Side-chain substitutions in a nanobody designed against the sugar phosphatase YfbT

The starting design is a 126-residue nanobody, modelled with its CDR2 and CDR3 loops against a mostly helical patch of YfbT, a sugar phosphatase from Microbacterium. All structures and outcomes here are predictions, and none rests on a binding measurement.

Target sequence: MPKLSHVRSGDSWEFRQAGLLFDCDGVLVDSVLAAAPAWDAWARRHAPSFDFLRDAPHGKRPSEVVGGLVGREAAEEATAELIALEIEAAVHTREIVGASRLVGALPRDLWAVVTSSNRAVALARLRSSGVPLPPTLVAAEDVSRGKPEPDPYVLGAYLLARSAEDCIVFEDSVPGIRSARAAGAGFVVGVGPGSAAGDPDLVVPDLGCVRWRAGALVVEATGAPG

Starting nanobody: DVQLVESGGGLVQAGGSLRVSCAASGRTFSIKNMGWFRQAPGKEREFVAAIIWAIGITYYADSVKGRFTISRDSAKNTVYLQMNSLKPEDTAVYYCAASTEVLQGEQLTAGKFDYWGQGTQVTVSS

Co-folded model of the target and the binder:
Amino acid sequence: MPKLSHVRSGDSWEFRQAGLLFDCDGVLVDSVLAAAPAWDAWARRHAPSFDFLRDAPHGKRPSEVVGGLVGREAAEEATAELIALEIEAAVHTREIVGASRLVGALPRDLWAVVTSSNRAVALARLRSSGVPLPPTLVAAEDVSRGKPEPDPYVLGAYLLARSAEDCIVFEDSVPGIRSARAAGAGFVVGVGPGSAAGDPDLVVPDLGCVRWRAGALVVEATGAPG
Amino acid sequence: DVQLVESGGGLVQAGGSLRVSCAASGRTFSIKNMGWFRQAPGKEREFVAAIIWAIGITYYADSVKGRFTISRDSAKNTVYLQMNSLKPEDTAVYYCAASTEVLQGEQLTAGKFDYWGQGTQVTVSS
């Protein structure tokens, strides 16, 4: 197999023959307006000192976060309540700039979504934001070990008939970037300025600078630091 | 055109350990998942553990997490189930199963597996 290749010309990166693995929240959808009120309502009953914007480790599965807050014995029921609230709140989800244009242009066998969200929540958020549903989805339920373990990205790559070293991962969170690295991802694009903390190969503000053209993924990192 | 042969079953005292194995032969290149199910008398066959063959990702039933470990030896086309801290309720016929499709999470049900072994008896005495 040829190794993942790219051409760099100044602020432009071009990749051919790479599989594309996208995180969902913070990468394809902006779910903060949906997630914050759901978790806030949940926390009033189950963890009153928890504040989503301050405390939620992005990129981890809800069951793991909940388990740390309420203890293992209560975690299953408390997680089910949170999931129901997240589905209801999904109507507030918005697209990340450029997401629909990018993934709508991709060949179906080239890309997957790899998310720590439960499947139903991820689908509700994608539908509400208008982002095309992925042909392949790895959700919280699909792995025994979630991010930062390599399992989600190893599985995502495998479902695209690739190894992770032949894939580009788009991530916004430290656990997600660590998961991609542990999986052996060929390249990691951090989405949003907070992704820099995970030390990705490249940081972009959103997907507005990422395009599919003439059989190649093109990243134009023209967003000068602010 | 895939044959699965289990071995390693037997009688063991509660708290003990046992390792069962399943060797695959025939058109093994088509196998995507291998796993273990078990069936106690009067009960339905239930999922125990599975592995995605190519990448080694594993799944376990809640009742066995932390006690059982599934693993593979690709050179021998063999899957193993190491069973520790055995309980009398683990007594069952253990069946090796294989699927030609990648199965993950809640898809790991008996109806999704294409090939089955004859089973091996595991008996845990008190």

Numbering is sequential along each chain, with no antibody scheme. In CDR2, Ile52 and Ala54 rest on the target's Tyr158, Ile55 covers Val154, Leu155 and Tyr158, and Ile57 lies against Asp151, Val154 and Leu155. The backbone of Thr58 hydrogen-bonds to the target's Ser144, while Tyr59 leans on Asp142 and hydrogen-bonds to its backbone. From CDR3, Val102 meets the target's Tyr158 and Leu159, and Gln104 meets Asp142. Each candidate carries substitutions in the nanobody and is compared with the template, the best design so far.

Ile55His comes out far behind in the prediction. The isoleucine covers the target's Val154, Leu155 and Tyr158, whereas the histidine candidate cannot be placed reliably. A flat, polar ring probably suits this greasy surface less well than a branched hydrocarbon.

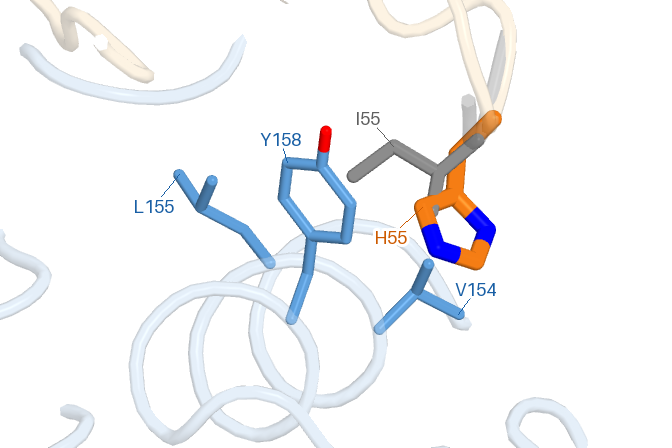
Ile55His beside the target's Val154, Leu155 and Tyr158, with the old side chain gray, the new one orange and target residues blue. In every panel, a dashed line is a polar contact in that particular model; a bond that most other predictions lack is treated as absent in the text.

With Ile57Thr/Gly105Asp, predicted affinity is much lower, and no dependable pose emerges. Threonine offers less carbon to the target's Val154 and Leu155, and aspartate puts a negative charge where glycine grazed the target's Glu141. Either could be responsible.

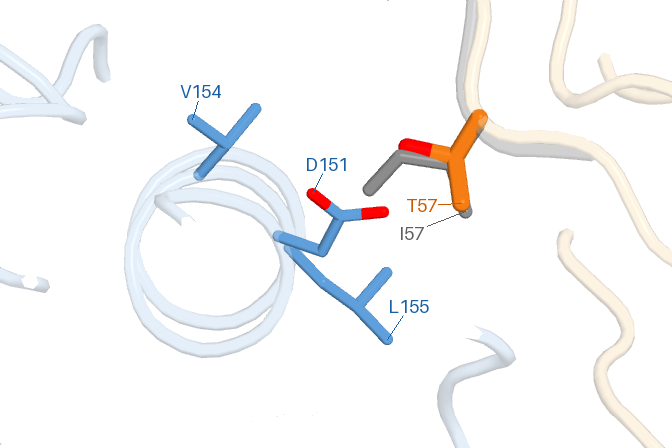
Ile57Thr overlaid on the template's pose, with the target's Asp151, Val154 and Leu155.

Predicted binding is far weaker for Ile57Arg/Tyr59Gly/Gly105Met, whose placement is uncertain. It puts a charge beside the target's Val154 and Leu155, removes the tyrosine that holds Asp142, and adds bulk near Glu141. These effects cannot be separated.

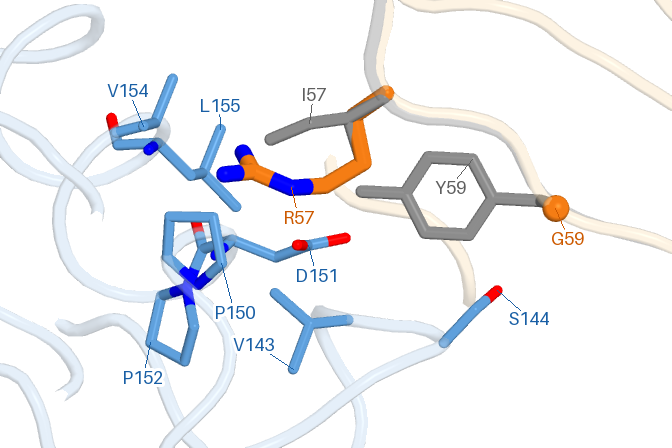
Ile57Arg/Tyr59Gly overlaid on the template's pose, near the target's Val143, Ser144, Asp151, Val154 and Leu155.

Ile57Gly falls far behind in the prediction and has no convincing pose. This lone substitution deletes the side chain lying against the target's Asp151, Val154 and Leu155, which suggests that the interface needs this space filled. Glycine may also loosen the loop.

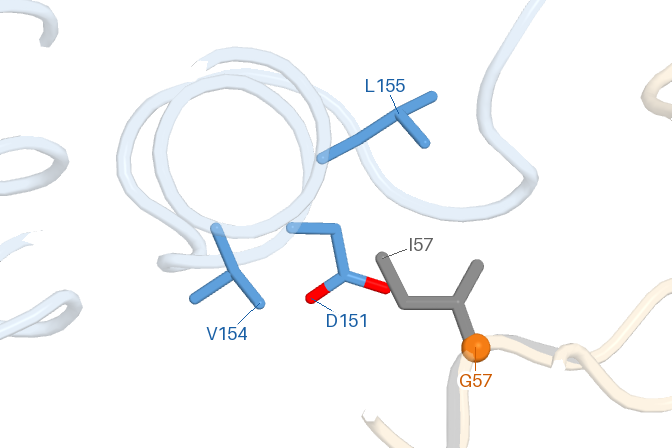
Ile57Gly overlaid on the template's pose, with the target's Asp151, Val154 and Leu155.

For Ile52Val/Val102Trp, predicted affinity is much lower. Both original residues touch the target's Tyr158, and Val102 also reaches Leu159. Valine may be too short at 52, or tryptophan too bulky at 102, but the model is too uncertain to tell.

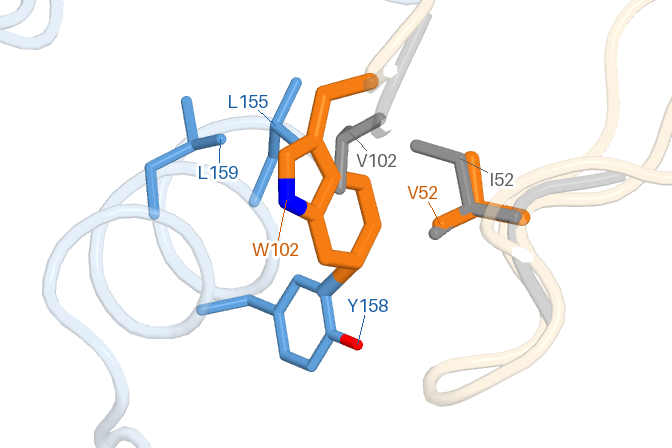
Ile52Val/Val102Trp with the target's Leu155, Tyr158 and Leu159.

Ile55Gln/Val102Ile gives far weaker predicted binding and no trustworthy arrangement of the chains. A polar amide on the target's Val154, Leu155 and Tyr158 may pose the same problem as histidine, although the extra carbon at 102 could also contribute.

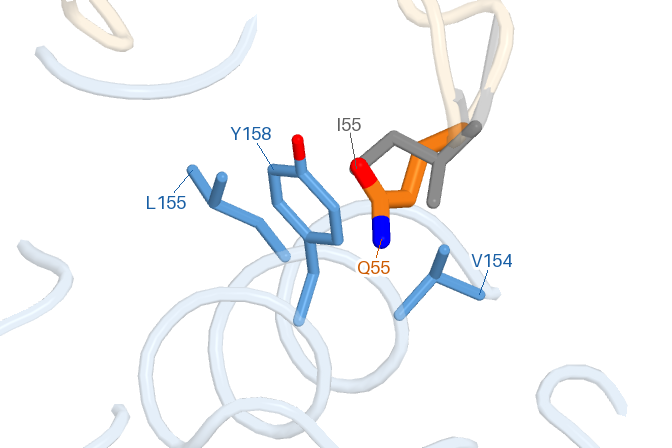
Ile55Gln overlaid on the template's pose, with the target's Val154, Leu155 and Tyr158.

Ile52Glu/Ile55Phe/Tyr59Arg comes out far behind in the prediction, without a settled pose. It replaces both isoleucines on the target's Tyr158, one with a charge and one with a rigid ring, and gives up the tyrosine at Asp142. Arginine could in principle pair with that aspartate, but nothing here shows it doing so.

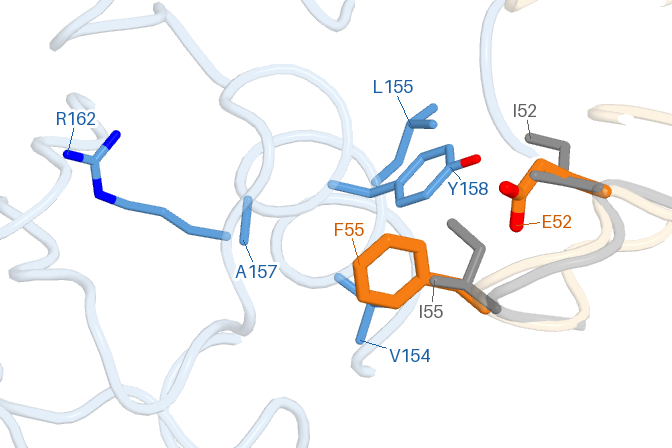
Ile52Glu/Ile55Phe overlaid on the template's pose, near the target's Val154, Leu155, Tyr158 and Arg162.

Phe29Ser/Gly105Arg/Gln107Glu leaves predicted affinity about the same. Positions 29 and 107 have no lasting target contact before or after. Where glycine brushed the target's Glu141, Arg105 makes a backbone hydrogen bond to Asp142, and the nanobody's Glu106 gains a salt bridge with the target's Arg119. New polar contacts need not bring a net gain, perhaps because they replace bonds to water. The starting design remains the template.

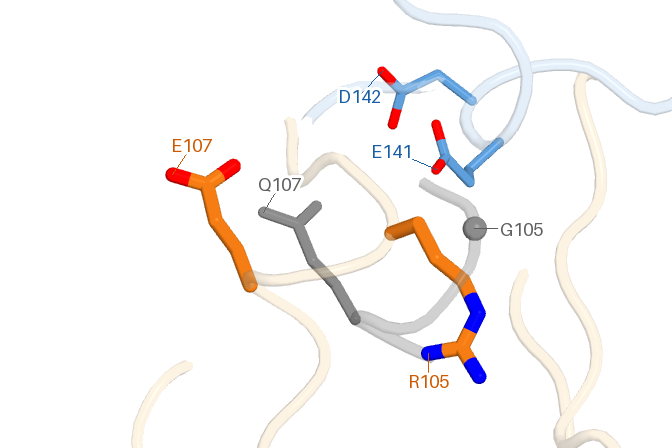
Gly105Arg/Gln107Glu with the target's Glu141 and Asp142.

With Ala54Met/Ile57Arg, predicted binding is much weaker, and the nanobody finds no reliable placement. Methionine lengthens a small side chain on the target's Tyr158, while arginine brings charge to Val154 and Leu155. The nearby Asp151 apparently does not compensate, though neither substitution is tested alone.

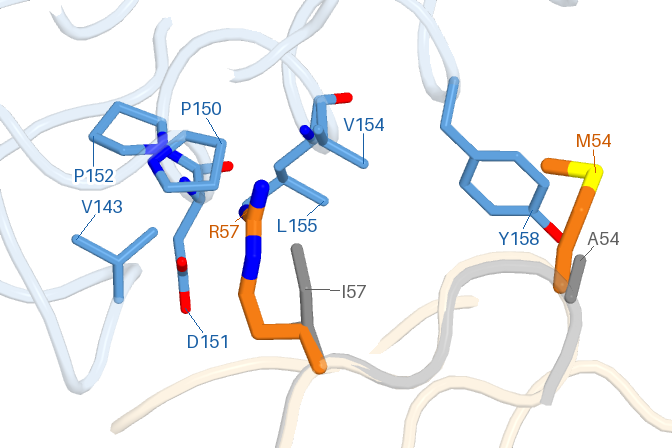
Ala54Met/Ile57Arg overlaid on the template's pose, near the target's Asp151, Val154, Leu155 and Tyr158.

Gln104Thr comes out far ahead in the prediction. Glutamine simply rests on the target's Asp142; threonine keeps that contact, adds a hydrogen bond to it and touches Leu155. A short, branched side chain with both a hydroxyl and a methyl group seems well matched to this boundary between acidic and nonpolar surface. This candidate becomes the template.

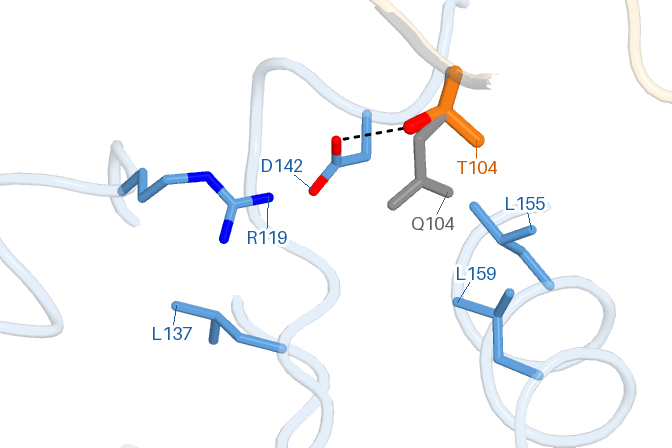
Gln104Thr near the target's Arg119, Leu137, Asp142, Leu155 and Leu159.

Predicted affinity is much lower for Thr104Gln/Gly105Arg/Gly111Asp. The restored glutamine also hydrogen-bonds to the target's Asp142, but lies against Leu159 instead of Leu155, and the nanobody's Ile57 loses the target's Val154. Arg105 only skims Asp142, Asp111 makes no steady contact, and the salt bridge from Glu106 to the target's Arg119 reappears. Undoing the threonine is a likely cause, which would suggest that its compact shape matters beyond the hydrogen bond.

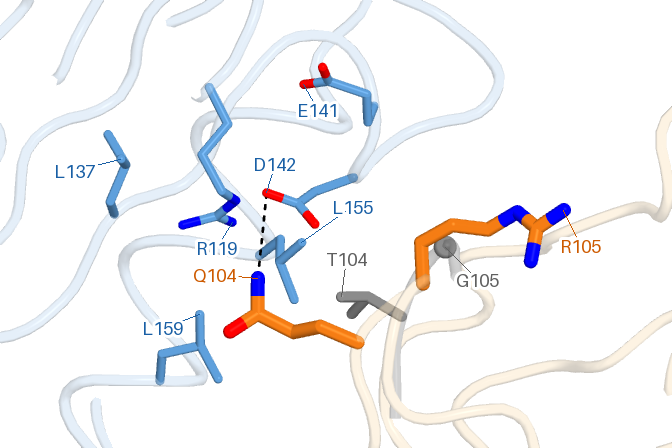
Thr104Gln/Gly105Arg near the target's Arg119, Glu141, Asp142, Leu155 and Leu159.

Ile57Met/Gln107Asp gives stronger predicted binding. Methionine meets the same target residues as isoleucine, Asp151, Val154 and Leu155, while position 107 stays clear of the target and the nanobody's Thr104 loses its contact with Leu155. The contacts do not explain the gain, though a flexible nonpolar chain may fit the surface more closely. Both substitutions pass into the template.

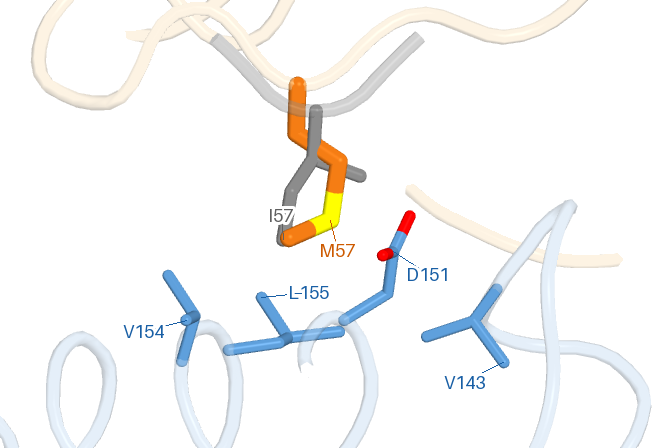
Ile57Met with the target's Val143, Asp151, Val154 and Leu155.

For Ala54Glu/Thr58Val/Thr109Ile, predicted affinity is higher. Glutamate keeps alanine's contact with the target's Tyr158 and adds a hydrogen bond, for which a tyrosine hydroxyl is a natural partner. Position 58 only grazes the target's Ser144 before and after, and 109 has no steady contact. The new bond is a plausible cause but is not isolated. All three substitutions are carried forward.

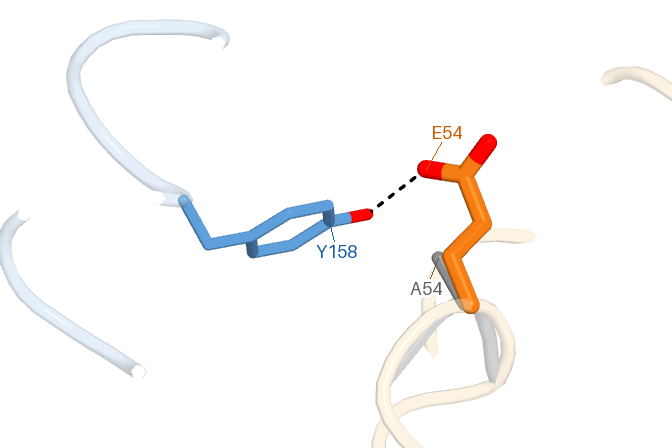
Ala54Glu with the target's Tyr158.

Met57Thr/Ala110Ser drops far behind in the prediction. Methionine lies across the target's Asp151, Val154 and Leu155, whereas threonine just reaches Asp151. Position 110 has no persistent contact in either form, so the lost nonpolar cover is the likelier explanation, in keeping with the earlier glycine and threonine candidates.

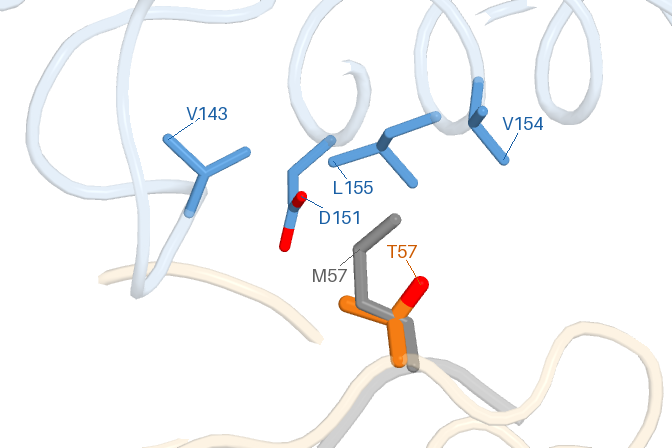
Met57Thr with the target's Val143, Asp151, Val154 and Leu155.

Predicted binding is much weaker with Glu54Met/Val102Leu. Methionine still rests on the target's Tyr158 but gives up the hydrogen bond, and leucine touches Tyr158 and Leu159 as valine did. The missing bond may matter, and so may crowding at 102, where every larger residue tried belongs to a candidate that falls behind.

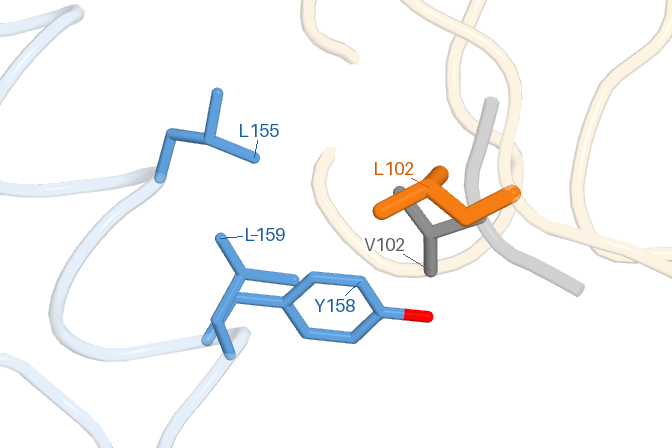
Val102Leu with the target's Leu155, Tyr158 and Leu159.

Ile55Lys/Tyr59His/Val102Ile has far lower predicted affinity and no credible pose. In the template, Ile55 covers the target's Val154 and Tyr158, and Tyr59 lies on Asp142 and Val143 while bonding to the Asp142 backbone. Lysine adds charge to a nonpolar contact, histidine may be too short for that bond, and isoleucine enlarges position 102. Any of these could contribute.

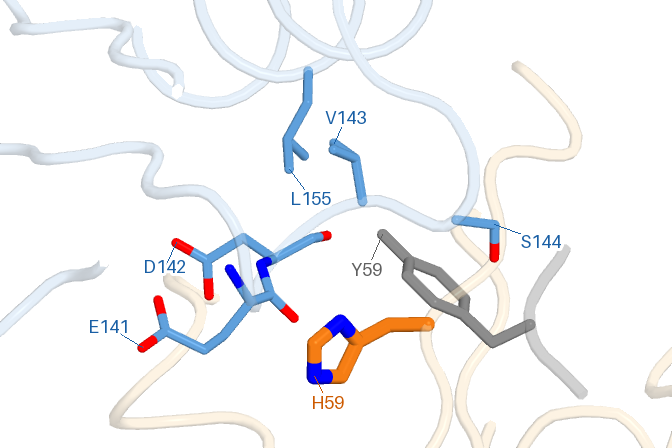
Tyr59His near the target's Glu141, Asp142, Val143, Ser144 and Leu155.

The best design overall is therefore the template carrying Ala54Glu/Ile57Met/Thr58Val/Gln104Thr/Gln107Asp/Thr109Ile. It comes out far ahead of the starting design in the prediction, and its interface is modelled with confidence.

Final nanobody: DVQLVESGGGLVQAGGSLRVSCAASGRTFSIKNMGWFRQAPGKEREFVAAIIWEIGMVYYADSVKGRFTISRDSAKNTVYLQMNSLKPEDTAVYYCAASTEVLTGEDLIAGKFDYWGQGTQVTVSS

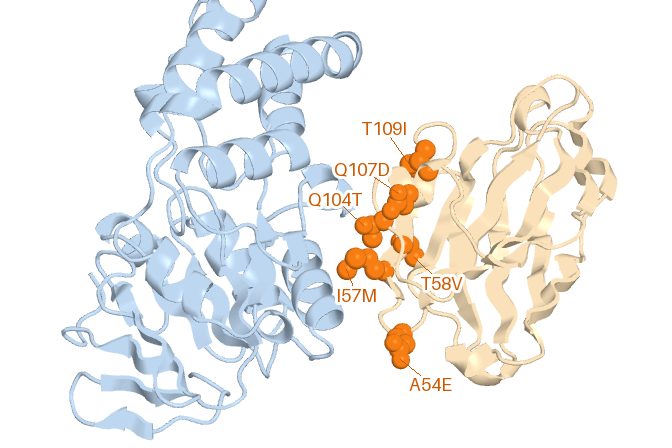
The final complex, with the target pale blue, the nanobody pale orange and side chains that differ from the start as orange spheres.

Against this target, the predictions favor nonpolar cover over Val154, Leu155, Tyr158 and Leu159. The nanobody supplies it with isoleucine at 52 and 55, methionine or isoleucine at 57, and a compact valine at 102. They also favor hydrogen bonds alongside that cover: threonine at 104 and tyrosine at 59 for the target's Asp142, and probably glutamate at 54 for its Tyr158. Thr104 is the only gain traced to a single substitution.

The predictions argue most directly against histidine at 55 and glycine at 57. Candidates with other polar or charged residues at those positions, a larger side chain at 102, or a replacement for Ile52 or Tyr59 also fall behind, although always with other substitutions present. Extra polar contacts from the nanobody's positions 105 and 106 bring no evident predicted benefit, so the priority is to keep the nonpolar patch covered and to place hydrogen bonds where they preserve that fit.